# Reviewing substitutions in a minibinder against a YmaF family protein

The target was a YmaF family protein from Eubacteriales, or possibly one domain of it: MENKLHSHSFAGKTSNTEDHIHQYSGKTDETSDQIGHIHYIEGSTTLEEGHVHYYRIATSPAIYVNGGHYHVYMGNANFAKNHVQILAGDTSFYKKN

The starting design was a 78-residue minibinder: DENREIFKLFIEIVDKLIDGKITPEELEERFKKMYKKLKSKDAKYFLNVMGAIIKRLAKEGDKKAIKSFKEFFKELMQ

Co-folded model of the target and the binder:
């Protein structure tokens, strides 16, 4: 069985809500490279305007291209300071060696 | 509302790219026009991020990847 556990890096900026943005970065959880697998991006944003947002967002199923794959995500971080902010982006590319 | 309309228009443009009815350059131009008409910061954020991803995929020419990307957004918006 050739399905090693793997993860992806992610980084981005939130939507601009209440005239501020947060940055975020990290690595997804690990899972095997089975057809249709997903990952979760999870963590907290940078501290901006006195607060952070926590997030846990499921990615798309793997999008295969060039003999490897990556994932897309779009979802909300938690409610904090009377608002939510959106995280949208893609992960780093993974290709088995 | 504006989010629903932007989602529909985004999918229509991606479908035209998949069908070979527009070029990647025409796709980019259509996204620029959409962006200038948007009022919502959230809609602008969506179009910026997702538009950049699809523009990259369009330059690579991988229709299967573009279709997978499109199907994700259709499922997300149900």
């Amino acid at each position: 069985m050739e399905n090693k556990l793997h993860s992806h890096s992610f980084a981005g900026k939130t939507s601009n809500t209440e005239d501020h943005i947060h940055q975020y970065s990290g690595k997804t959880d690990e899972t095997s490279d089975q057809i249709g697998h997903i990952h979760y991006i999870e963590g907290s944003t940078t501290l901006e305007e006195g607060h952070v947002h926590y997030y846990r967002i499921a990615t798309s199923p793997a999008i295969y291209v060039n003999g490897g794959h990556y994932h897309v995500y779009m979802g909300n971080a938690n409610f904090a300071k009377n608002h939510v902010q959106i995280l949208a982006g893609d992960t780093s590319f993974y290709k088995k060696n | 509302d504006e989010n629903r309309e932007i989602f529909k228009l985004f999918i229509e443009i991606v479908d035209k790219l998949i069908d070979g009815k527009i070029t990647p350059e025409e796709l980019e131009e259509r996204f620029k026009k959409m962006y200038k008409k948007l009022k919502s910061k959230d809609a602008k954020y969506f179009l910026n991020v997702m538009g950049a991803i699809i523009k990259r995929l369009a330059k690579e020419g991988d229709k299967k990847a573009i279709k997978s990307f499109k199907e994700f957004f259709k499922e997300l918006m149900q």

The site lay mostly on the target's strands, with I63, V65, V72, M74, I86 and A88 offering a nonpolar surface. Around them were Y70, the acidic D90, and target loops including T14–D19 and T59–P61. The binder faced this site with helices 3 and 4 and the loop between them.

All structures and binding outcomes here were computed, not measured. Each design was made from the baseline, the best design up to that point, and compared with it.

## R56→Y

R56, on binder helix 3, formed a salt bridge with target D90 and a hydrogen bond to target Y70. With R56→Y installed, the binder was predicted to be far inferior, and the baseline stood. No reliable complex emerged. Tyrosine has no positive charge, so losing the salt bridge was a likely cause.

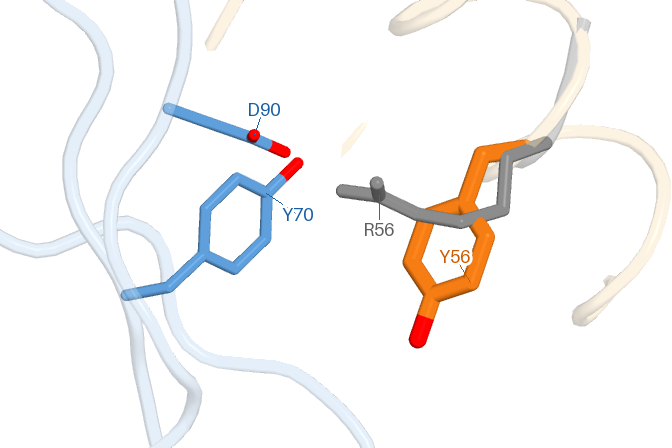
R56→Y overlaid on the baseline pose beside target Y70 and D90, with the old side chain gray, the new one orange and target residues blue. In every panel, a dashed line is a polar contact in that particular model; a bond that most other predictions lack is treated as absent in the text.

## D42→S, F46→Y and L57→H

These helix 3 residues rested against target I86, M74 and Y70, respectively. As far as predicted binding went, the combination was detrimental and was dropped. S42 only grazed I86, Y46 added contacts with I86 and A88, and H57 shifted to I63. Binder Y45 also lost its hydrogen bond to the I86 backbone, which may have mattered, but no single substitution could be blamed.

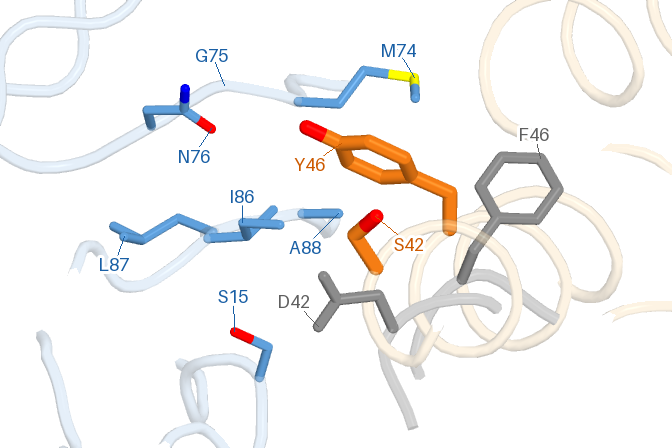
F46→Y and D42→S near target S15, M74, I86 and A88.

## F72→Y

Binder F72, on helix 4, lay against target T59, S60, V72 and Y73. Modelled in complex with the target, the variant seemed about as strong a binder, and the baseline stayed. Tyrosine kept those contacts and hydrogen-bonded to the target's M74 backbone. The new bond may simply have repaid the cost of stripping water from the hydroxyl.

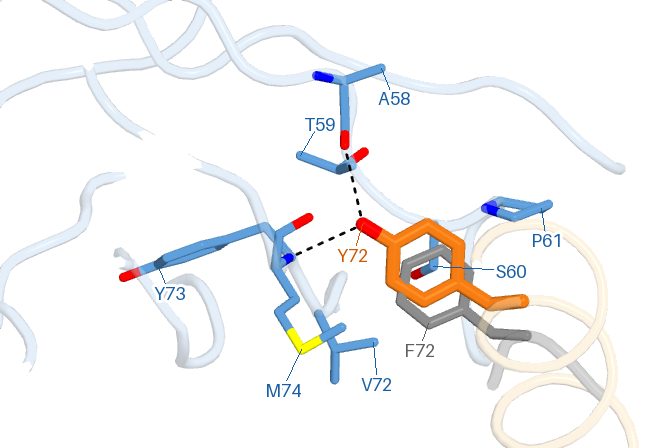
F72→Y among target T59, S60, V72, Y73 and M74.

## I53→Q, D62→H and F69→L

I53, on helix 3, touched target V72, G89 and D90; loop residue D62 touched V65; and F69, on helix 4, covered I63 and V72. With all three substitutions installed, the binder was predicted to be roughly equivalent, so none was kept. H62 gained a hydrogen bond to target N66, while Q53 lost G89, L69 lost I63, and binder R56 lost its bond to Y70. Gains and losses may have cancelled.

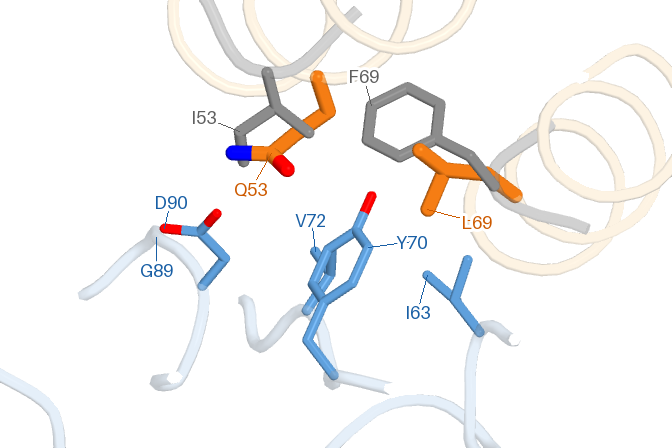
I53→Q and F69→L near target I63, V72, G89 and D90.

## K41→S, Y45→M and L76→W

On helix 3, K41 touched target N16 and paired with D19, while Y45 lay across K13–S15, I86 and A88, hydrogen-bonding to the backbone of K13, I86 and A88. L76, on helix 4, met target M74. For predicted binding, the set was severely detrimental and was discarded. It gave no dependable pose. A charge pair and the tyrosine's bonding group had gone as bulk was added, leaving several possible causes.

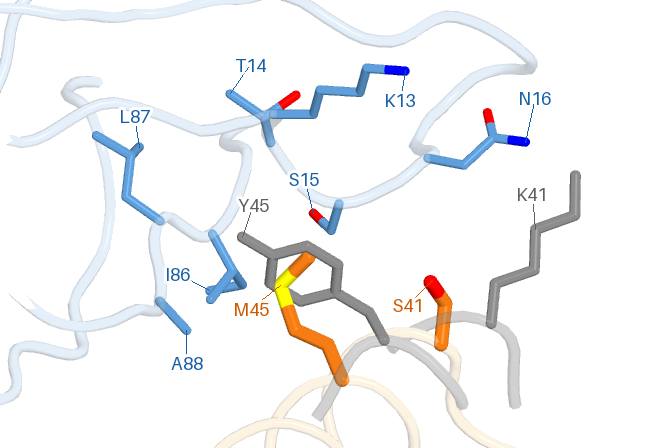
Y45→M and K41→S near target K13–N16 and I86–A88.

## Y45→H

Here Y45, which bridged the target's K13–S15 and I86–A88 segments, was replaced alone. The modelled variant appeared to be a much weaker binder and was set aside. It could not be placed on the target with confidence. Histidine's smaller, more polar ring probably could not match tyrosine's reach and packing.

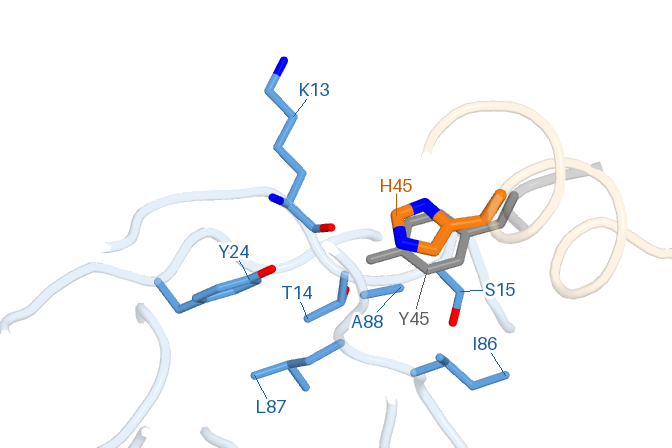
Y45→H with target K13–S15, Y24 and I86–A88.

## F69→L

Binder F69 sat against target I63 and V72. With F69→L alone installed, the binder was predicted to be superior, and it became the baseline. Leucine kept both contacts, although binder L57 lost its packing on target Y70 and binder F73 its packing on M74. The contacts did not explain the gain; a smaller, branched side chain may have fitted these aliphatic residues more comfortably.

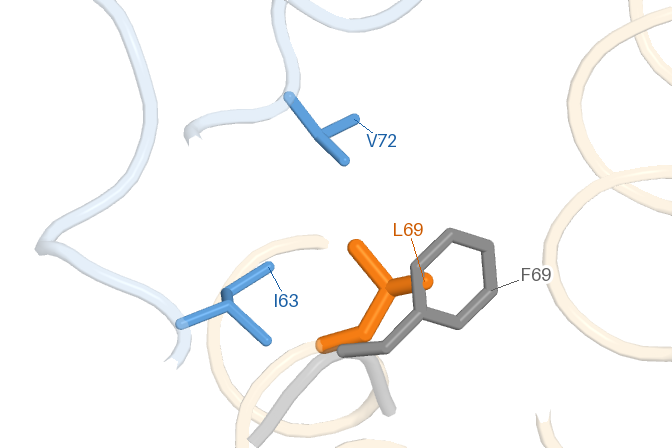
F69→L against target I63 and V72.

## R56→H

In this baseline, binder R56 retained its salt bridge with target D90. As far as binding the target went, R56→H was predicted to be highly detrimental and was rejected. H56 made no consistent contact with the target. Histidine is shorter and mostly uncharged, so this result, like that for tyrosine, suggested that D90 needed a long, positively charged partner.

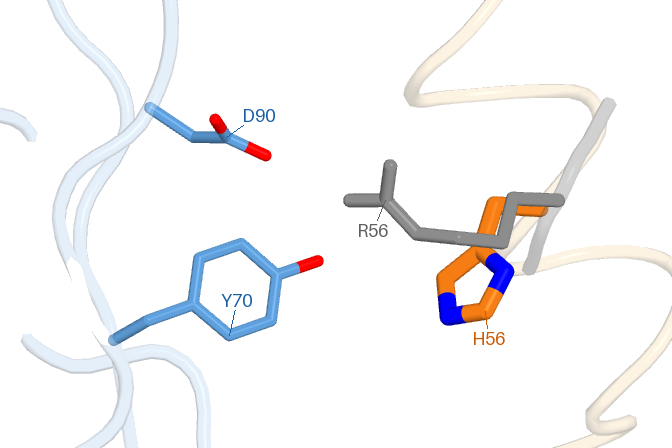
R56→H beside target Y70 and D90.

## F73→Y

Binder F73, on helix 4, leaned on target V72. In the modelled complex, the variant looked far weaker, and phenylalanine stayed. Y73 only brushed target M74, binder M50 lost V72 and A88, and binder Y45 lost its packing on K13. The hydroxyl probably suited this nonpolar patch poorly and disturbed the surrounding fit.

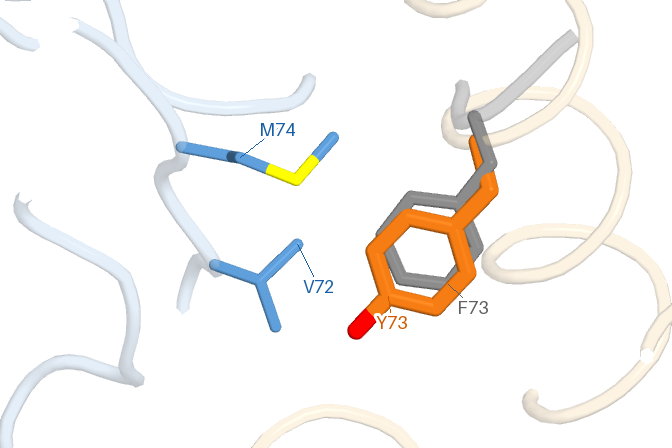
F73→Y near target V72 and M74.

## D42→S, M50→L and F72→L

Binder D42 touched target I86; M50, also on helix 3, spanned V72, M74 and A88; and binder F72 met T59, S60 and V72. With these substitutions installed, the binder was expected to be greatly inferior, so the baseline held. No credible pose was found. Losing methionine's flexibility or the aromatic ring could have spoiled the packing, but the effects were not separated.

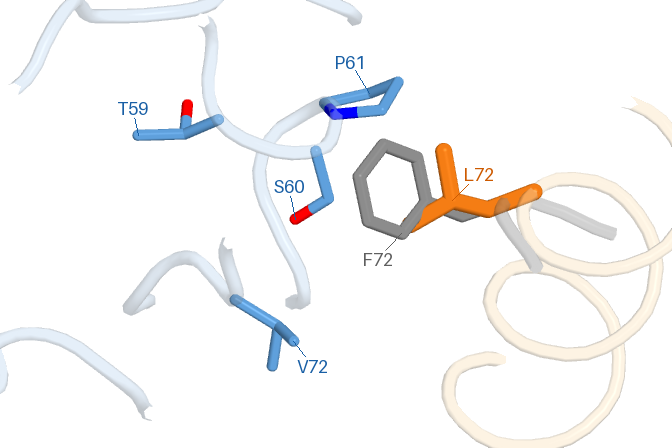
F72→L overlaid on the baseline pose near target T59–P61 and V72.

## F46→Y, F72→N and L76→A

Binder F46 and L76 both contacted target M74, and binder F72 lay on T59, S60 and V72. In terms of predicted binding, the trio was detrimental and was not kept. The binder took a different pose: Y46 hydrogen-bonded to the target's K13–S15 backbone, N72 bonded to the A58 backbone, and A76 touched target N76. These new contacts apparently did not make up for the lost nonpolar packing.

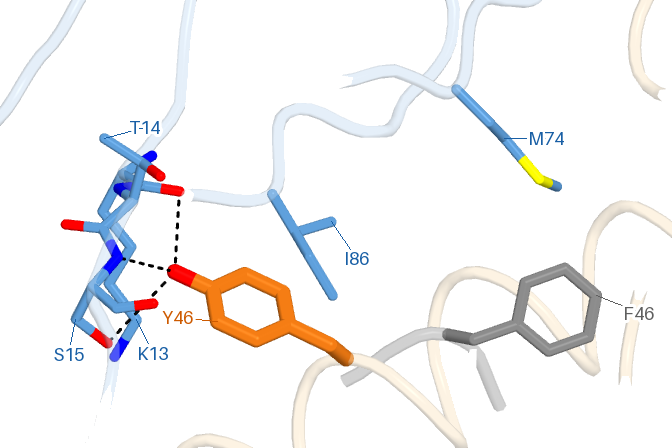
F46→Y with target K13–S15, M74 and I86.

## D62→E

D62, in the binder's loop, touched target V65. Modelled with the target, the D62→E variant seemed a stronger binder and became the baseline. E62 kept the same partner and the same charge, so the contacts offered no explanation. Its extra methylene may have sat better against the valine.

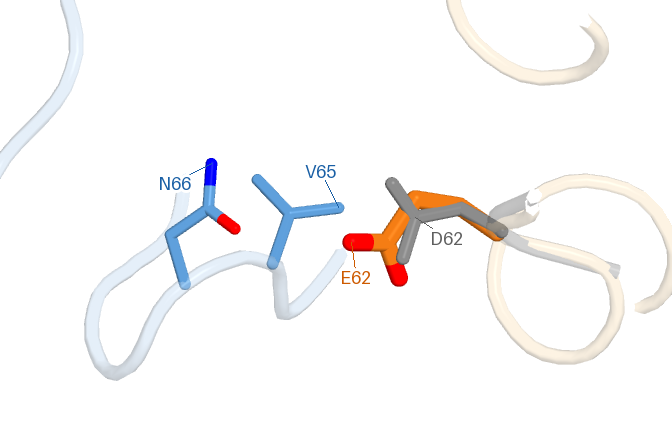
D62→E beside target V65 and N66.

## Y45→K

Binder Y45 still bonded to the backbone of target K13, I86 and A88. With Y45→K installed, the binder was predicted to be far inferior, and tyrosine remained. Lysine kept only the K13 bond and packing on S15, losing I86 and A88 entirely. Together with the histidine result, this suggested that hydrogen bonding was insufficient without tyrosine's broad ring spanning both segments.

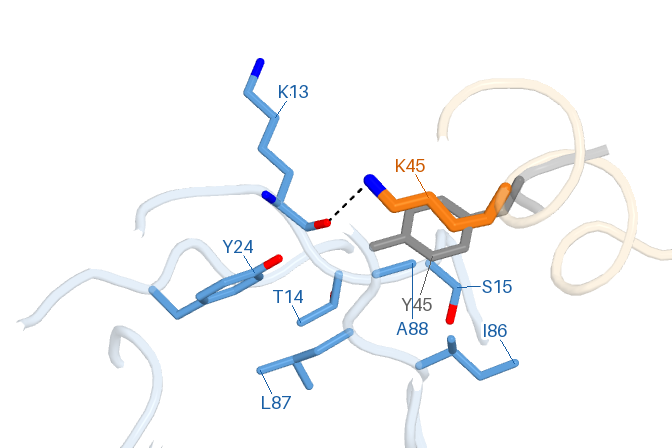
Y45→K among target K13–S15, Y24 and I86–A88.

## F46→M

Binder F46 rested on target M74. For binding the target, F46→M was computed to be about neutral and was not adopted. M46 reached both M74 and I86, while binder L69 lost target I63 and binder F72 traded T59 for Y73. The position seemed to accept a nonpolar side chain without a ring.

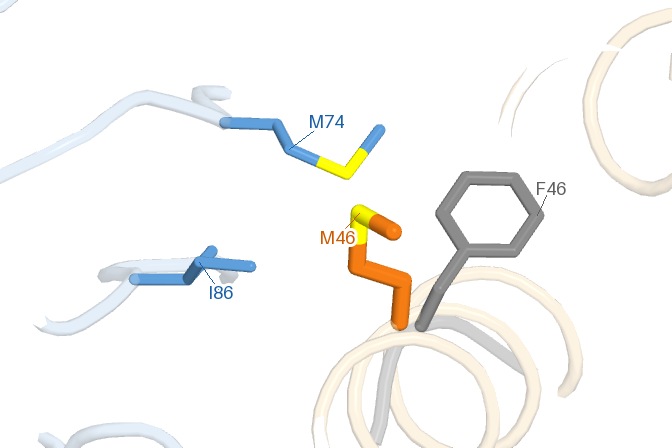
F46→M with target M74 and I86.

## L57→D, E62→K and L76→F

Binder L57 only skimmed target V65 and Y70, E62 touched V65, and L76 touched M74. The modelled triple variant appeared to bind more weakly, leaving the baseline in place. D57 gained a hydrogen bond to Y70, and K62 and F76 kept the old partners, but binder M50 lost target V72. Placing an acid near a largely nonpolar surface may have been costly, though it was not tested alone.

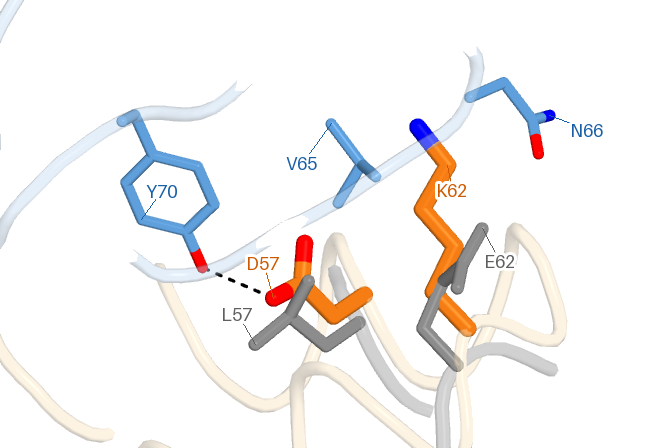
E62→K and L57→D near target V65, N66 and Y70.

## K41→R

Binder K41 formed a salt bridge with target D19. With K41→R installed, the binder was predicted to be about equivalent, and lysine was retained. Arginine preserved the bridge, and binder D42 gained a hydrogen bond to target T17. Either positive side chain apparently served at this loop.

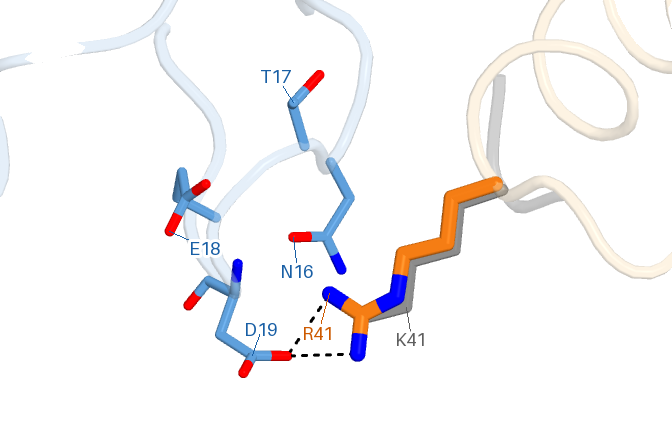
K41→R beside target N16–D19.

## D42→F

Binder D42 lay against target I86. As far as predicted binding went, D42→F was detrimental and was dropped. F42 still touched I86, binder F72 gained target Y73, and binder M50 lost A88. The ring found no additional partner, and its bulk may have nudged helix 3 out of its preferred fit.

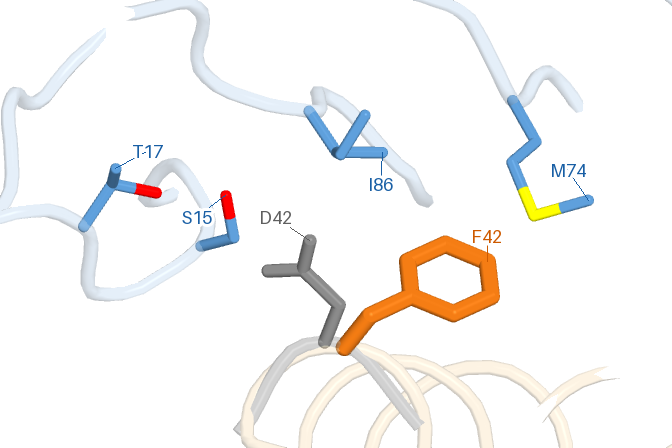
D42→F near target S15, T17, M74 and I86.

## F46→I, E62→H and F72→W

Binder F46 contacted target M74, E62 contacted V65, and binder F72 covered T59, S60 and V72. Modelled in complex, this variant seemed a stronger binder and became the baseline. I46 added I86, H62 added a hydrogen bond to N66, and W72 spread over S60, P61, V72 and Y73, though binder M50 lost V72 and A88. Broader packing and the new bond plausibly helped, but no one substitution could take the credit.

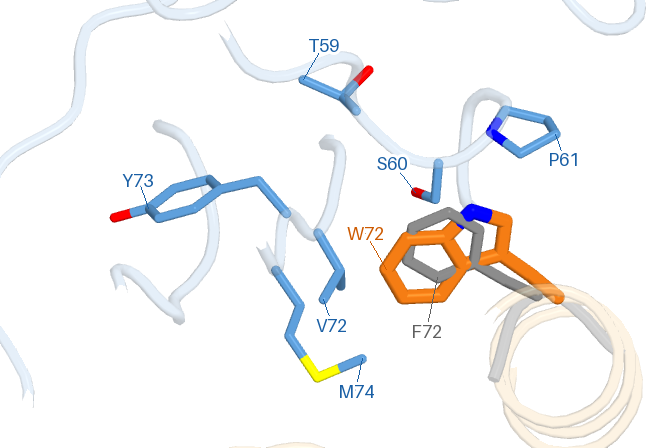
F72→W among target T59–P61 and V72–M74.

## The resulting design

The best design overall carried F46→I, D62→H (by way of glutamate), F69→L and F72→W: DENREIFKLFIEIVDKLIDGKITPEELEERFKKMYKKLKSKDAKYILNVMGAIIKRLAKEGHKKAIKSLKEWFKELMQ

It was predicted to bind far better than the starting design, with a confidently modelled interface.

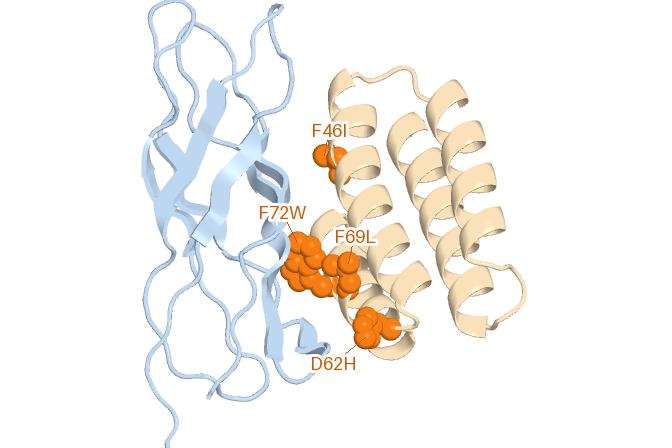
The whole final complex, with the target pale blue, the binder pale orange and side chains that differ from the start as orange spheres.

## What this target wants from a binder

The predictions favored two anchors on helix 3: tyrosine at 45, bridging the target's K13–S15 and I86–A88 segments, and arginine at 56, pairing with target D90. Every replacement tried at either position was predicted to be very costly.

Over target V72 and M74, they favored nonpolar side chains: phenylalanine at binder position 73, leucine over phenylalanine at 69, and phenylalanine, methionine or, in combination, isoleucine at 46. Binder V49, I53, L76 and M77 completed the packing. Position 72 suited an aromatic ring along the target's T59–P61 loop, with tryptophan in the best design.

At the edges, lysine and arginine did equally well at binder position 41. At 62, near target V65 and N66, glutamate was favored over aspartate, and histidine was part of the best combination.

The predictions argued against a hydroxyl at binder position 73 and a phenyl ring at 42, and gave little reason to trade nonpolar packing for extra hydrogen bonds.